Engineer: The target is a DUF4178 domain-containing protein from Micromonosporaceae, possibly a single domain of it.

Its sequence is: MTAAHALGSAFLIDGRRWTVQARLDAVSTTQRWSEYLMAGDGQYTWLAVELLPTGAQTAQWQRCDARELGFDPAAPGIGGVPLREVERDSARYTVVGDLAGQLGADREGVLHFVDYVGDGIRAATEWFSEDGPVWLGYRREHHDPAAITPL

The starting design, an 80-residue minibinder, is: MFDEYKDRDGPEIYVLVMNEDGEIVESFEVEDYDDAEDEAEDLAEELEDADDDDEYTIVIFLHFKEDGDNFYLRVPYEPR

Here is the predicted structure of the unmutated complex.
Amino acid sequence: MTAAHALGSAFLIDGRRWTVQARLDAVSTTQRWSEYLMAGDGQYTWLAVELLPTGAQTAQWQRCDARELGFDPAAPGIGGVPLREVERDSARYTVVGDLAGQLGADREGVLHFVDYVGDGIRAATEWFSEDGPVWLGYRREHHDPAAITPL
Amino acid sequence: MFDEYKDRDGPEIYVLVMNEDGEIVESFEVEDYDDAEDEAEDLAEELEDADDDDEYTIVIFLHFKEDGDNFYLRVPYEPR
């Protein structure tokens, strides 16, 4: 059973309190996931919840406009680590809550994505329109995983 | 179907039945790629025979677990 977290739900992430300000739910041909805009102490962060055969997996992701990191889809990489494309597709999505300009998405529509892997890194690009920004999301596999605890 | 992945160390392999909302309604762990294709074919026949108006997707899910290569692949099985 995949749990959806309600707006205003709280999480402890690395000892800091964050609350769900917005939720984007997406369904593609092969996967379902949610993206949560978390607010805390005047800052934002992102959680993603992926549906896996073994249950839901929650992880914190960094996200920025891909142009801010000079991301090149013809030679993808982050911080000198090359990335390999492993999937690309489209997904239907809906949004509840206030994205606060942190993502150029309407309340519903079709998003497009490319998933990447690299040495110790997972990444994805997402975009909501042909002329809008391409959002780069990424996370590192670390020996000190962030504690993410629903409250 | 999986030719580009056959040289990698064996992933954990699942065959999934997903509904239109993206929920996993059935999940079967299998031993290898041949078993995955056989299970997917059986499920596709079962779904076709069920005379059900609901739409389902059969997905072969691969989880590669190697140092530096921990990732997931999702391959839709095209029935018929």
């Amino acid at each position: 059973m995949t749990a959806a977290h309600a707006l205003g739900s709280a999480f402890l992430i690395d000892g800091r309190r964050w609350t769900v300000q917005a939720r984007l739910d997406a369904v593609s041909t092969t996967q379902r996931w949610s993206e949560y805009l978390m607010a805390g102490d005047g800052q934002y962060t992102w959680l993603a919840v992926e549906l896996l055969p073994t249950g839901a997996q929650t992880a914190q992701w960094q996200r920025c406009d891909a142009r801010e990191l000079g991301f090149d889809p013809a030679a993808p990489g982050i911080g000198g680590v090359p990335l390999r494309e492993v999937e690309r597709d489209s997904a239907r999505y809906t949004v509840v809550g206030d994205l606060a300009g942190q993502l150029g998405a309407d309340r519903e529509g079709v998003l497009h994505f490319v998933d990447y892997v690299g040495d110790g890194i997972r990444a994805a690009t997402e975009w909501f329109s042909e002329d809008g920004p391409v959002w780069l999301g990424y996370r590192r596999e670390h020996h000190d995983p962030a504690a993410i605890t629903p409250l | 179907m999986f030719d580009e992945y056959k040289d990698r160390d064996g992933p954990e392999i699942y065959v999934l039945v997903m509904n239109e909302d993206g929920e996993i309604v059935e999940s079967f762990e299998v031993e290898d790629y041949d078993d995955a294709e056989d299970e997917a074919e059986d499920l596709a026949e079962e779904l076709e025979d069920a005379d059900d108006d609901d739409e389902y997707t059969i997905v072969i899910f691969l989880h590669f677990k190697e140092d530096g290569d921990n990732f997931y692949l999702r391959v839709p099985y095209e029935p018929r």

What does the site look like?

Analyst: Target strands supply hydrophobic residues such as V27, L51, V86 and V117, among charged ones such as R32, E50, R84, E87 and R122. Target loops add T30, Q31, L52, P53, G120 and E141. Every structure and binding outcome discussed here is computed, not measured.

Engineer: How does R74N, in the binder's fourth strand, compare with the starting baseline?

Analyst: It scores below it. Binder R74 lies against target T30 and Q31 and forms salt bridges with E50 and E87. Asparagine keeps the packing but, being short and neutral, loses both bridges. That probably explains the drop, so arginine stays.

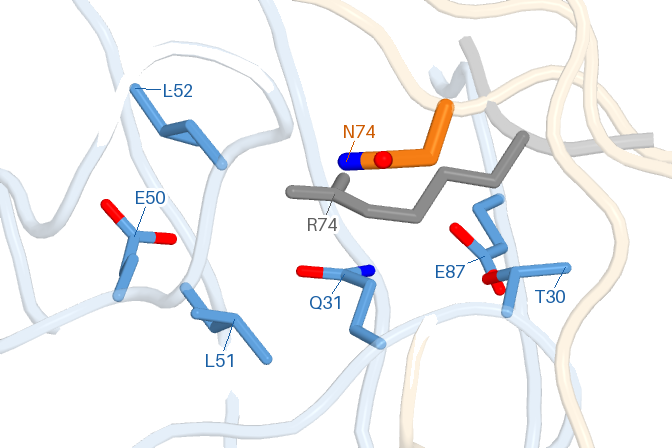
R74N near target T30, Q31, E50 and E87, with the old side chain gray, the new one orange and target residues blue. Here and below, any dashes link polar atoms that lie close in one sampled model; the text follows the consensus of the predictions, so the two can differ.

Engineer: What about G22M, in a binder loop?

Analyst: It is predicted to be beneficial. Glycine only grazes target V27, R32 and L51, whereas methionine settles against V27, T30 and Q31. Binder M18 gives up its contacts with T30 and Q31, and binder E20 loses a backbone hydrogen bond to target R92. A long, flexible side chain apparently covers this patch well enough to outweigh those losses. G22M joins the baseline.

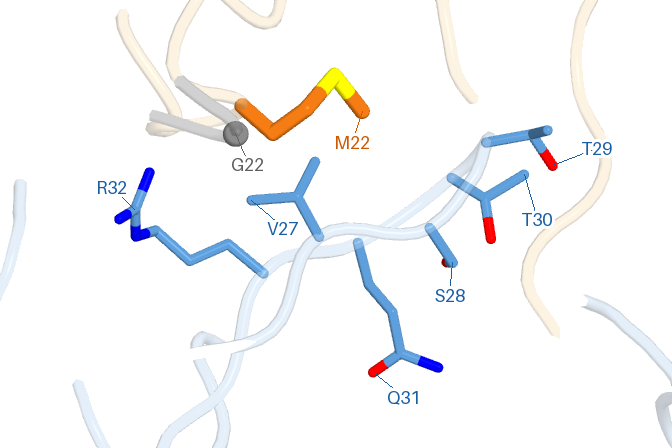
G22M beside target V27 through R32.

Engineer: And D69V/P76K, both in the fourth strand?

Analyst: The pair scores above the baseline and is carried forward. Binder D69 hydrogen-bonds to the backbone of target G120, while valine rests against G120, I121 and E141. At binder position 76, proline packs against target T30, but lysine only brushes T29 and T30. Valine suits a strand and removes a negative charge near E141, though neither substitution can take the credit alone.

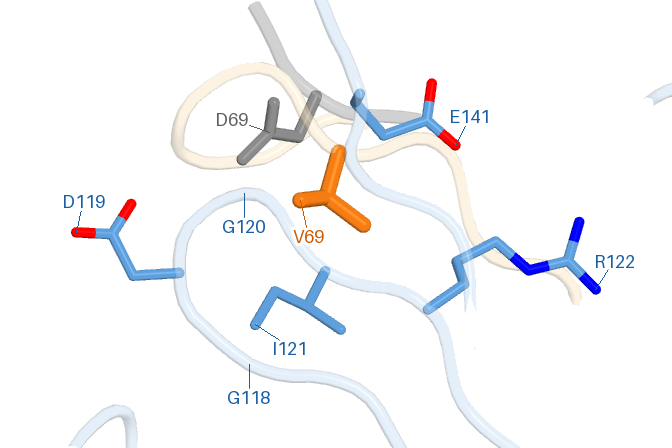
D69V beside target G120, I121, R122 and E141.

Engineer: What does S27V do in the second strand?

Analyst: This substitution is predicted to be advantageous and enters the baseline. Serine hardly reaches target P53, while valine packs against its ring, a plausible gain from pairing nonpolar surfaces. Binder R74 also recovers a salt bridge with target E87, while binder F61, V69 and Y72 each shed some packing, so the effect may not be purely local.

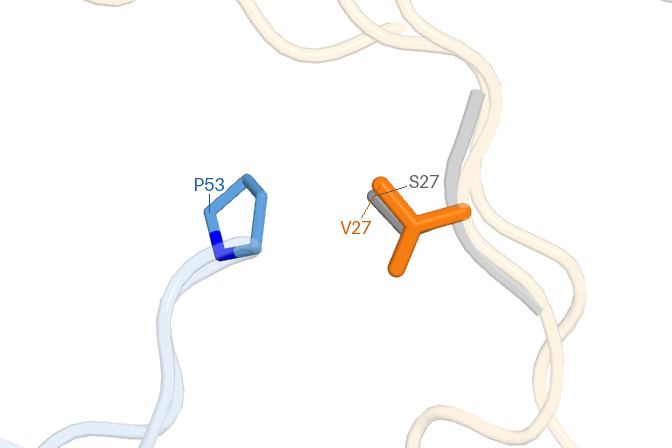
S27V next to target P53.

Engineer: How does R74L fare?

Analyst: It scores far below the baseline. Here binder R74 packs against target T30 and Q31, hydrogen-bonds to Q31, and engages E87 through both a backbone hydrogen bond and a salt bridge. With leucine, no reliable binding arrangement emerges. Together with R74N, this suggests that the position needs arginine's reach and charge, and it stays.

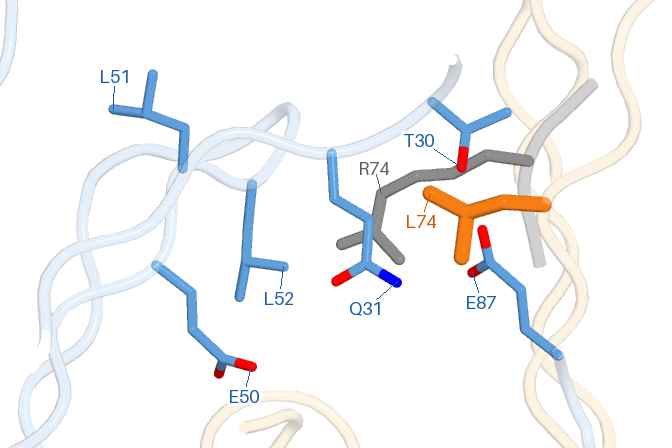
R74L near target T30, Q31, E50 and E87.

Engineer: What about its neighbor, V75K?

Analyst: It is predicted to be neutral, and the baseline keeps valine. Either side chain makes only glancing contact with target T30. Binder R8 is no longer close to the like-charged target R84, but that brings no evident gain. Adjacent strand residues point in opposite directions, which may be why position 75 is more permissive than 74.

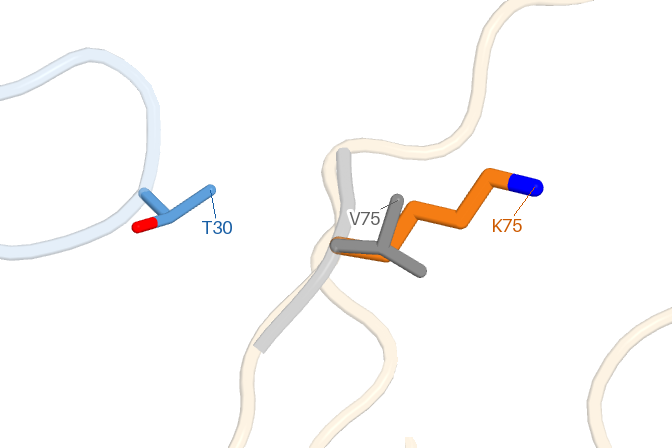
V75K near target T30.

Engineer: And Y5F/V59L, in the first helix and third strand?

Analyst: Together they are predicted to be strongly deleterious and are not kept. Binder Y5 hydrogen-bonds to target R84, whereas phenylalanine lacks the hydroxyl and finds no stable contact here. Leucine at binder position 59 touches target T30, as valine does. Binder M1 also leaves target E85 and V86, and binder R74 loses its E87 salt bridge. This variant cannot apportion the blame.

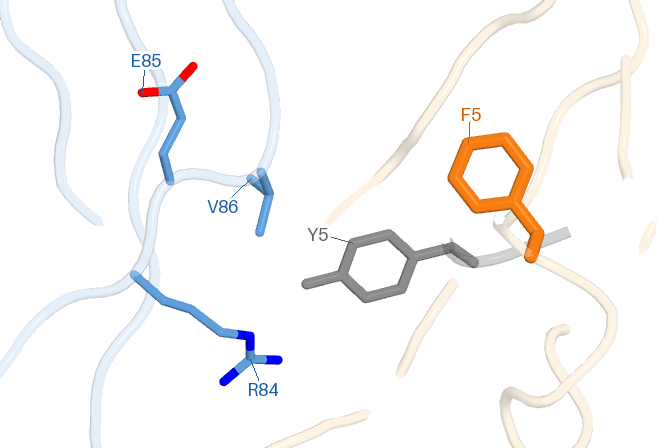
Y5F near target R84, E85 and V86.

Engineer: What happens with I24L/V27F, in a loop and the second strand?

Analyst: The variant falls far below the baseline and is set aside. Binder I24 nestles against target L51 and L52, but leucine only skims L52 and P53. Phenylalanine at binder position 27 still meets target P53, and binder F61 gains contact with target L52. Both substitutions stay hydrophobic, so shape is the likely problem, whether from altered branching, added bulk or both.

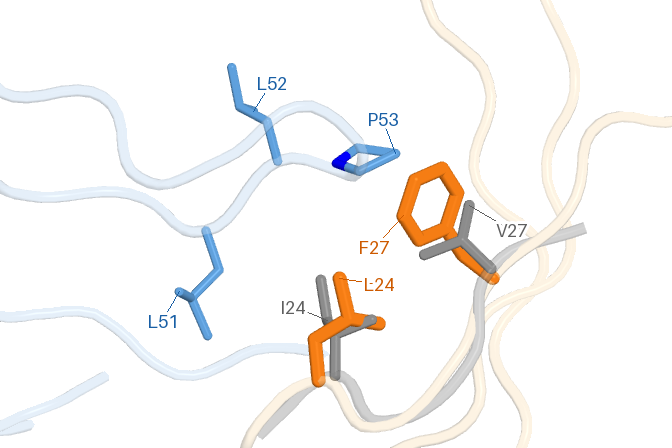
I24L/V27F beside target L51, L52 and P53.

Engineer: What if the loop methionine reverts, with M22G?

Analyst: The reversion is predicted to be severely damaging. Binder M22 covers target V27, T30, Q31 and R32, while glycine is left with faint contacts to V27, R32 and L51. Binder M18 returns to target T30 and Q31 but evidently cannot compensate. With the substitution isolated in both directions, the case for keeping methionine is strong.

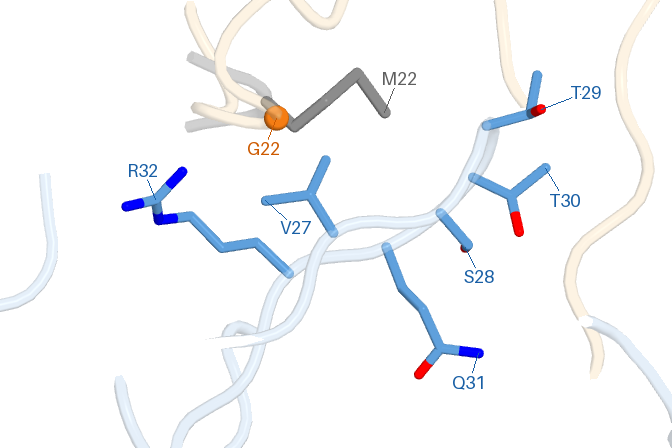
M22G beside target V27 through R32.

Engineer: How about L16H/E23I, in the first strand and a loop?

Analyst: This pair scores far below the baseline and is dropped. Binder L16 sits against target P53, and binder E23 touches target M1 and hydrogen-bonds to its backbone. The variant has no dependable docked structure, so its contacts are unknown. Histidine makes a nonpolar contact more polar, and isoleucine has no side-chain group for hydrogen bonding. Either could be responsible.

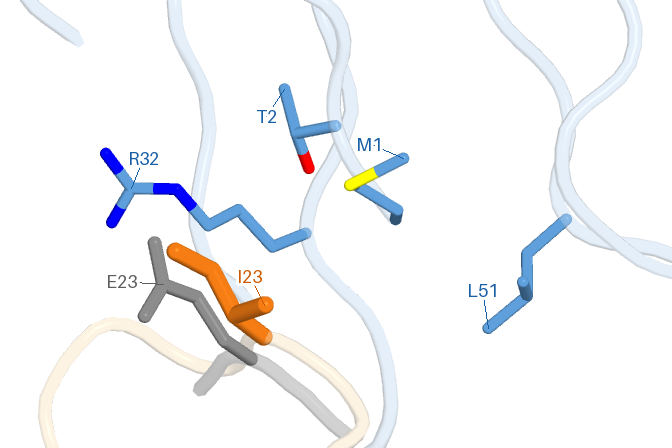
E23I near target M1, T2, R32 and L51.

Engineer: And Y14V/F61H, in the first and third strands?

Analyst: A strongly deleterious effect is predicted, so both original residues stay. Binder Y14 and F61 pack against target P53, and so do their replacements. Elsewhere, binder Y5 loses its hydrogen bond to target R84, binder M1 leaves target E85, and binder V69 trades target R122 for I121. Large aromatic rings may cradle the proline better, but the two effects cannot be separated.

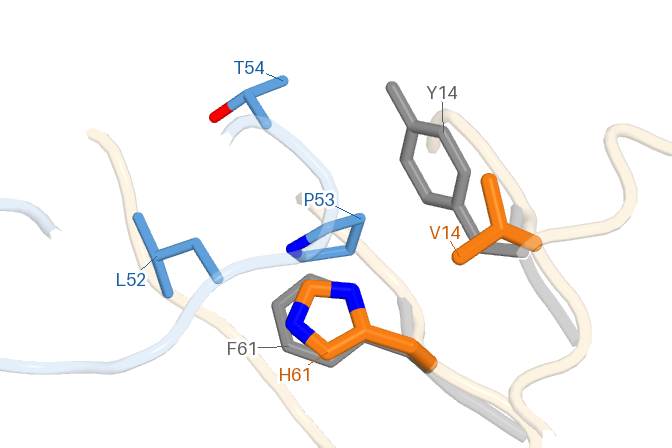
Y14V/F61H around target L52, P53 and T54.

Engineer: What does L16F do?

Analyst: It scores far below the baseline, which keeps leucine. Both side chains contact target P53. Binder M22 loses target T30, while binder Y14, M18 and V69 pick up target T54, T30 and I121, respectively. The contacts do not readily explain so large a drop, though the ring may crowd the binder residues around P53.

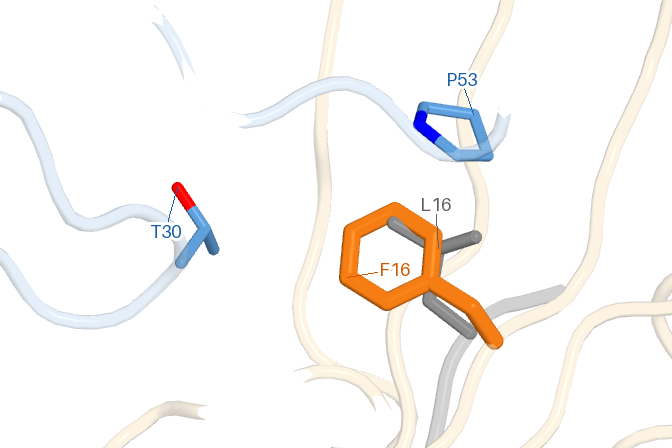
L16F near target T30 and P53.

Engineer: What about F71M, in the fourth strand?

Analyst: It is predicted to be tolerated, with no real change, so phenylalanine remains. Binder F71 spans target V86 and V117, while methionine holds only V117. Binder M1 loses target E85 and binder E66 loses its salt bridge with target R84, but the like-charge encounter between binder R8 and R84 also disappears. A flexible hydrophobic side chain seems sufficient here.

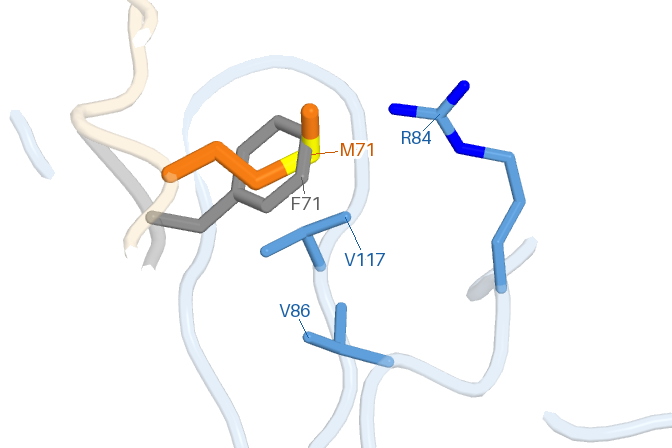
F71M near target R84, V86 and V117.

Engineer: How does I24E/N70E, in a loop and the fourth strand, compare?

Analyst: It is predicted to be highly damaging and is not adopted. Glutamate at binder position 24 gives up isoleucine's packing against target L51 and L52. Binder N70 hydrogen-bonds to target E141, whereas glutamate merely grazes R122 and E141. Binder D67 also loses its salt bridge with target R84, and binder V69 leaves target V117. Charge beside leucines and acid beside acid are both plausible costs.

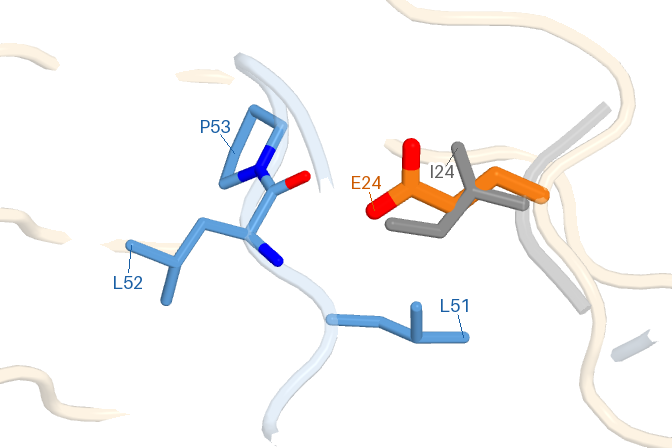
I24E beside target L51, L52 and P53.

Engineer: And K76D, in that same strand?

Analyst: The variant scores far below the baseline, so lysine stays. Binder K76 only brushes target T29 and T30, yet aspartate leaves the complex without a trustworthy model. Those slight contacts do not explain it. One possibility is that an already acidic binder copes poorly with more negative charge near an acidic target.

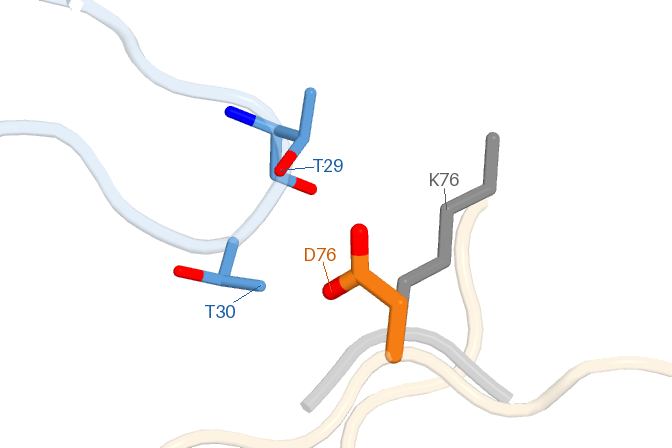
K76D near target T29 and T30, with the variant laid onto the earlier design's pose.

Engineer: What does Y5F do on its own?

Analyst: It is predicted to be deleterious, though less so than Y5F/V59L, which suggests V59L adds a cost. Phenylalanine now packs against target R84 and V86 but lacks tyrosine's hydrogen bond to R84. Binder D67 loses its bonds to target R84 and G120, and binder R74 switches from target E87 to E50. The hydroxyl may help organize this polar network, and tyrosine stays.

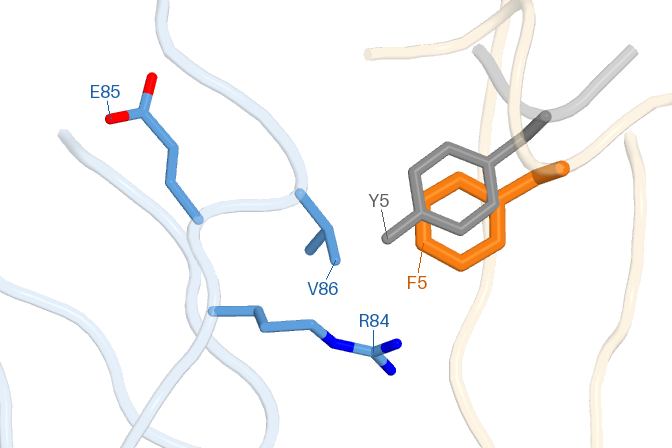
Y5F beside target R84, E85 and V86.

Engineer: And Y14I, in the first strand?

Analyst: It scores far below the baseline and is not kept. Binder Y14 lies against target P53, but with isoleucine no convincing placement is found. As with Y14V/F61H, a branched aliphatic residue replaces the ring, suggesting that hydrophobicity alone is insufficient here.

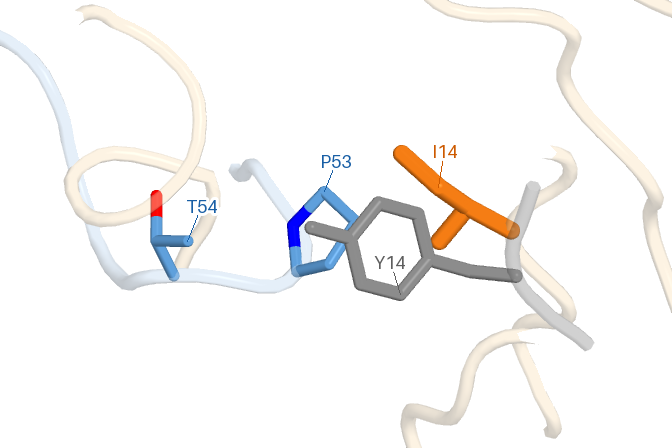
Y14I near target P53 and T54, with the variant laid onto the earlier design's pose.

Engineer: Which design comes out best overall?

Analyst: The one carrying G22M/S27V/D69V/P76K. It scores far above the start, and its interface is predicted with confidence.

Its sequence is: MFDEYKDRDGPEIYVLVMNEDMEIVEVFEVEDYDDAEDEAEDLAEELEDADDDDEYTIVIFLHFKEDGVNFYLRVKYEPR

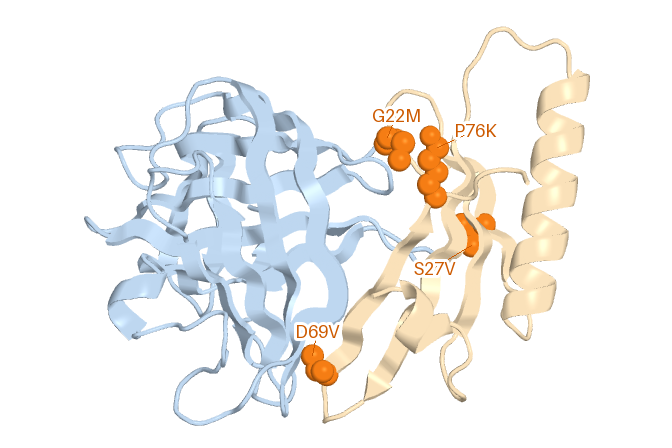
The whole final complex, with the target pale blue, the binder pale orange and side chains that differ from the start as orange spheres.

Engineer: So what does this target want from a binder?

Analyst: The predictions favor closely fitted nonpolar packing in two places. Target L51, L52 and P53 are met by binder Y14, L16, I24, V27 and F61, with tyrosine preferred at 14, leucine at 16 and valine at 27. Target V27 and T30 through R32 favor a substantial side chain at binder position 22, where methionine serves well.

They also favor binder R74 reaching target E87 and the hydroxyl of binder Y5 meeting target R84. Binder V69 and K76 are supported as a pair, while position 71 accepts methionine and 75 accepts lysine. The changes to avoid are glycine at binder position 22, a short neutral residue at 74, extra bulk at 16, loss of the ring at 14, aspartate at 76 and, less certainly, acids facing target L51, L52 or E141.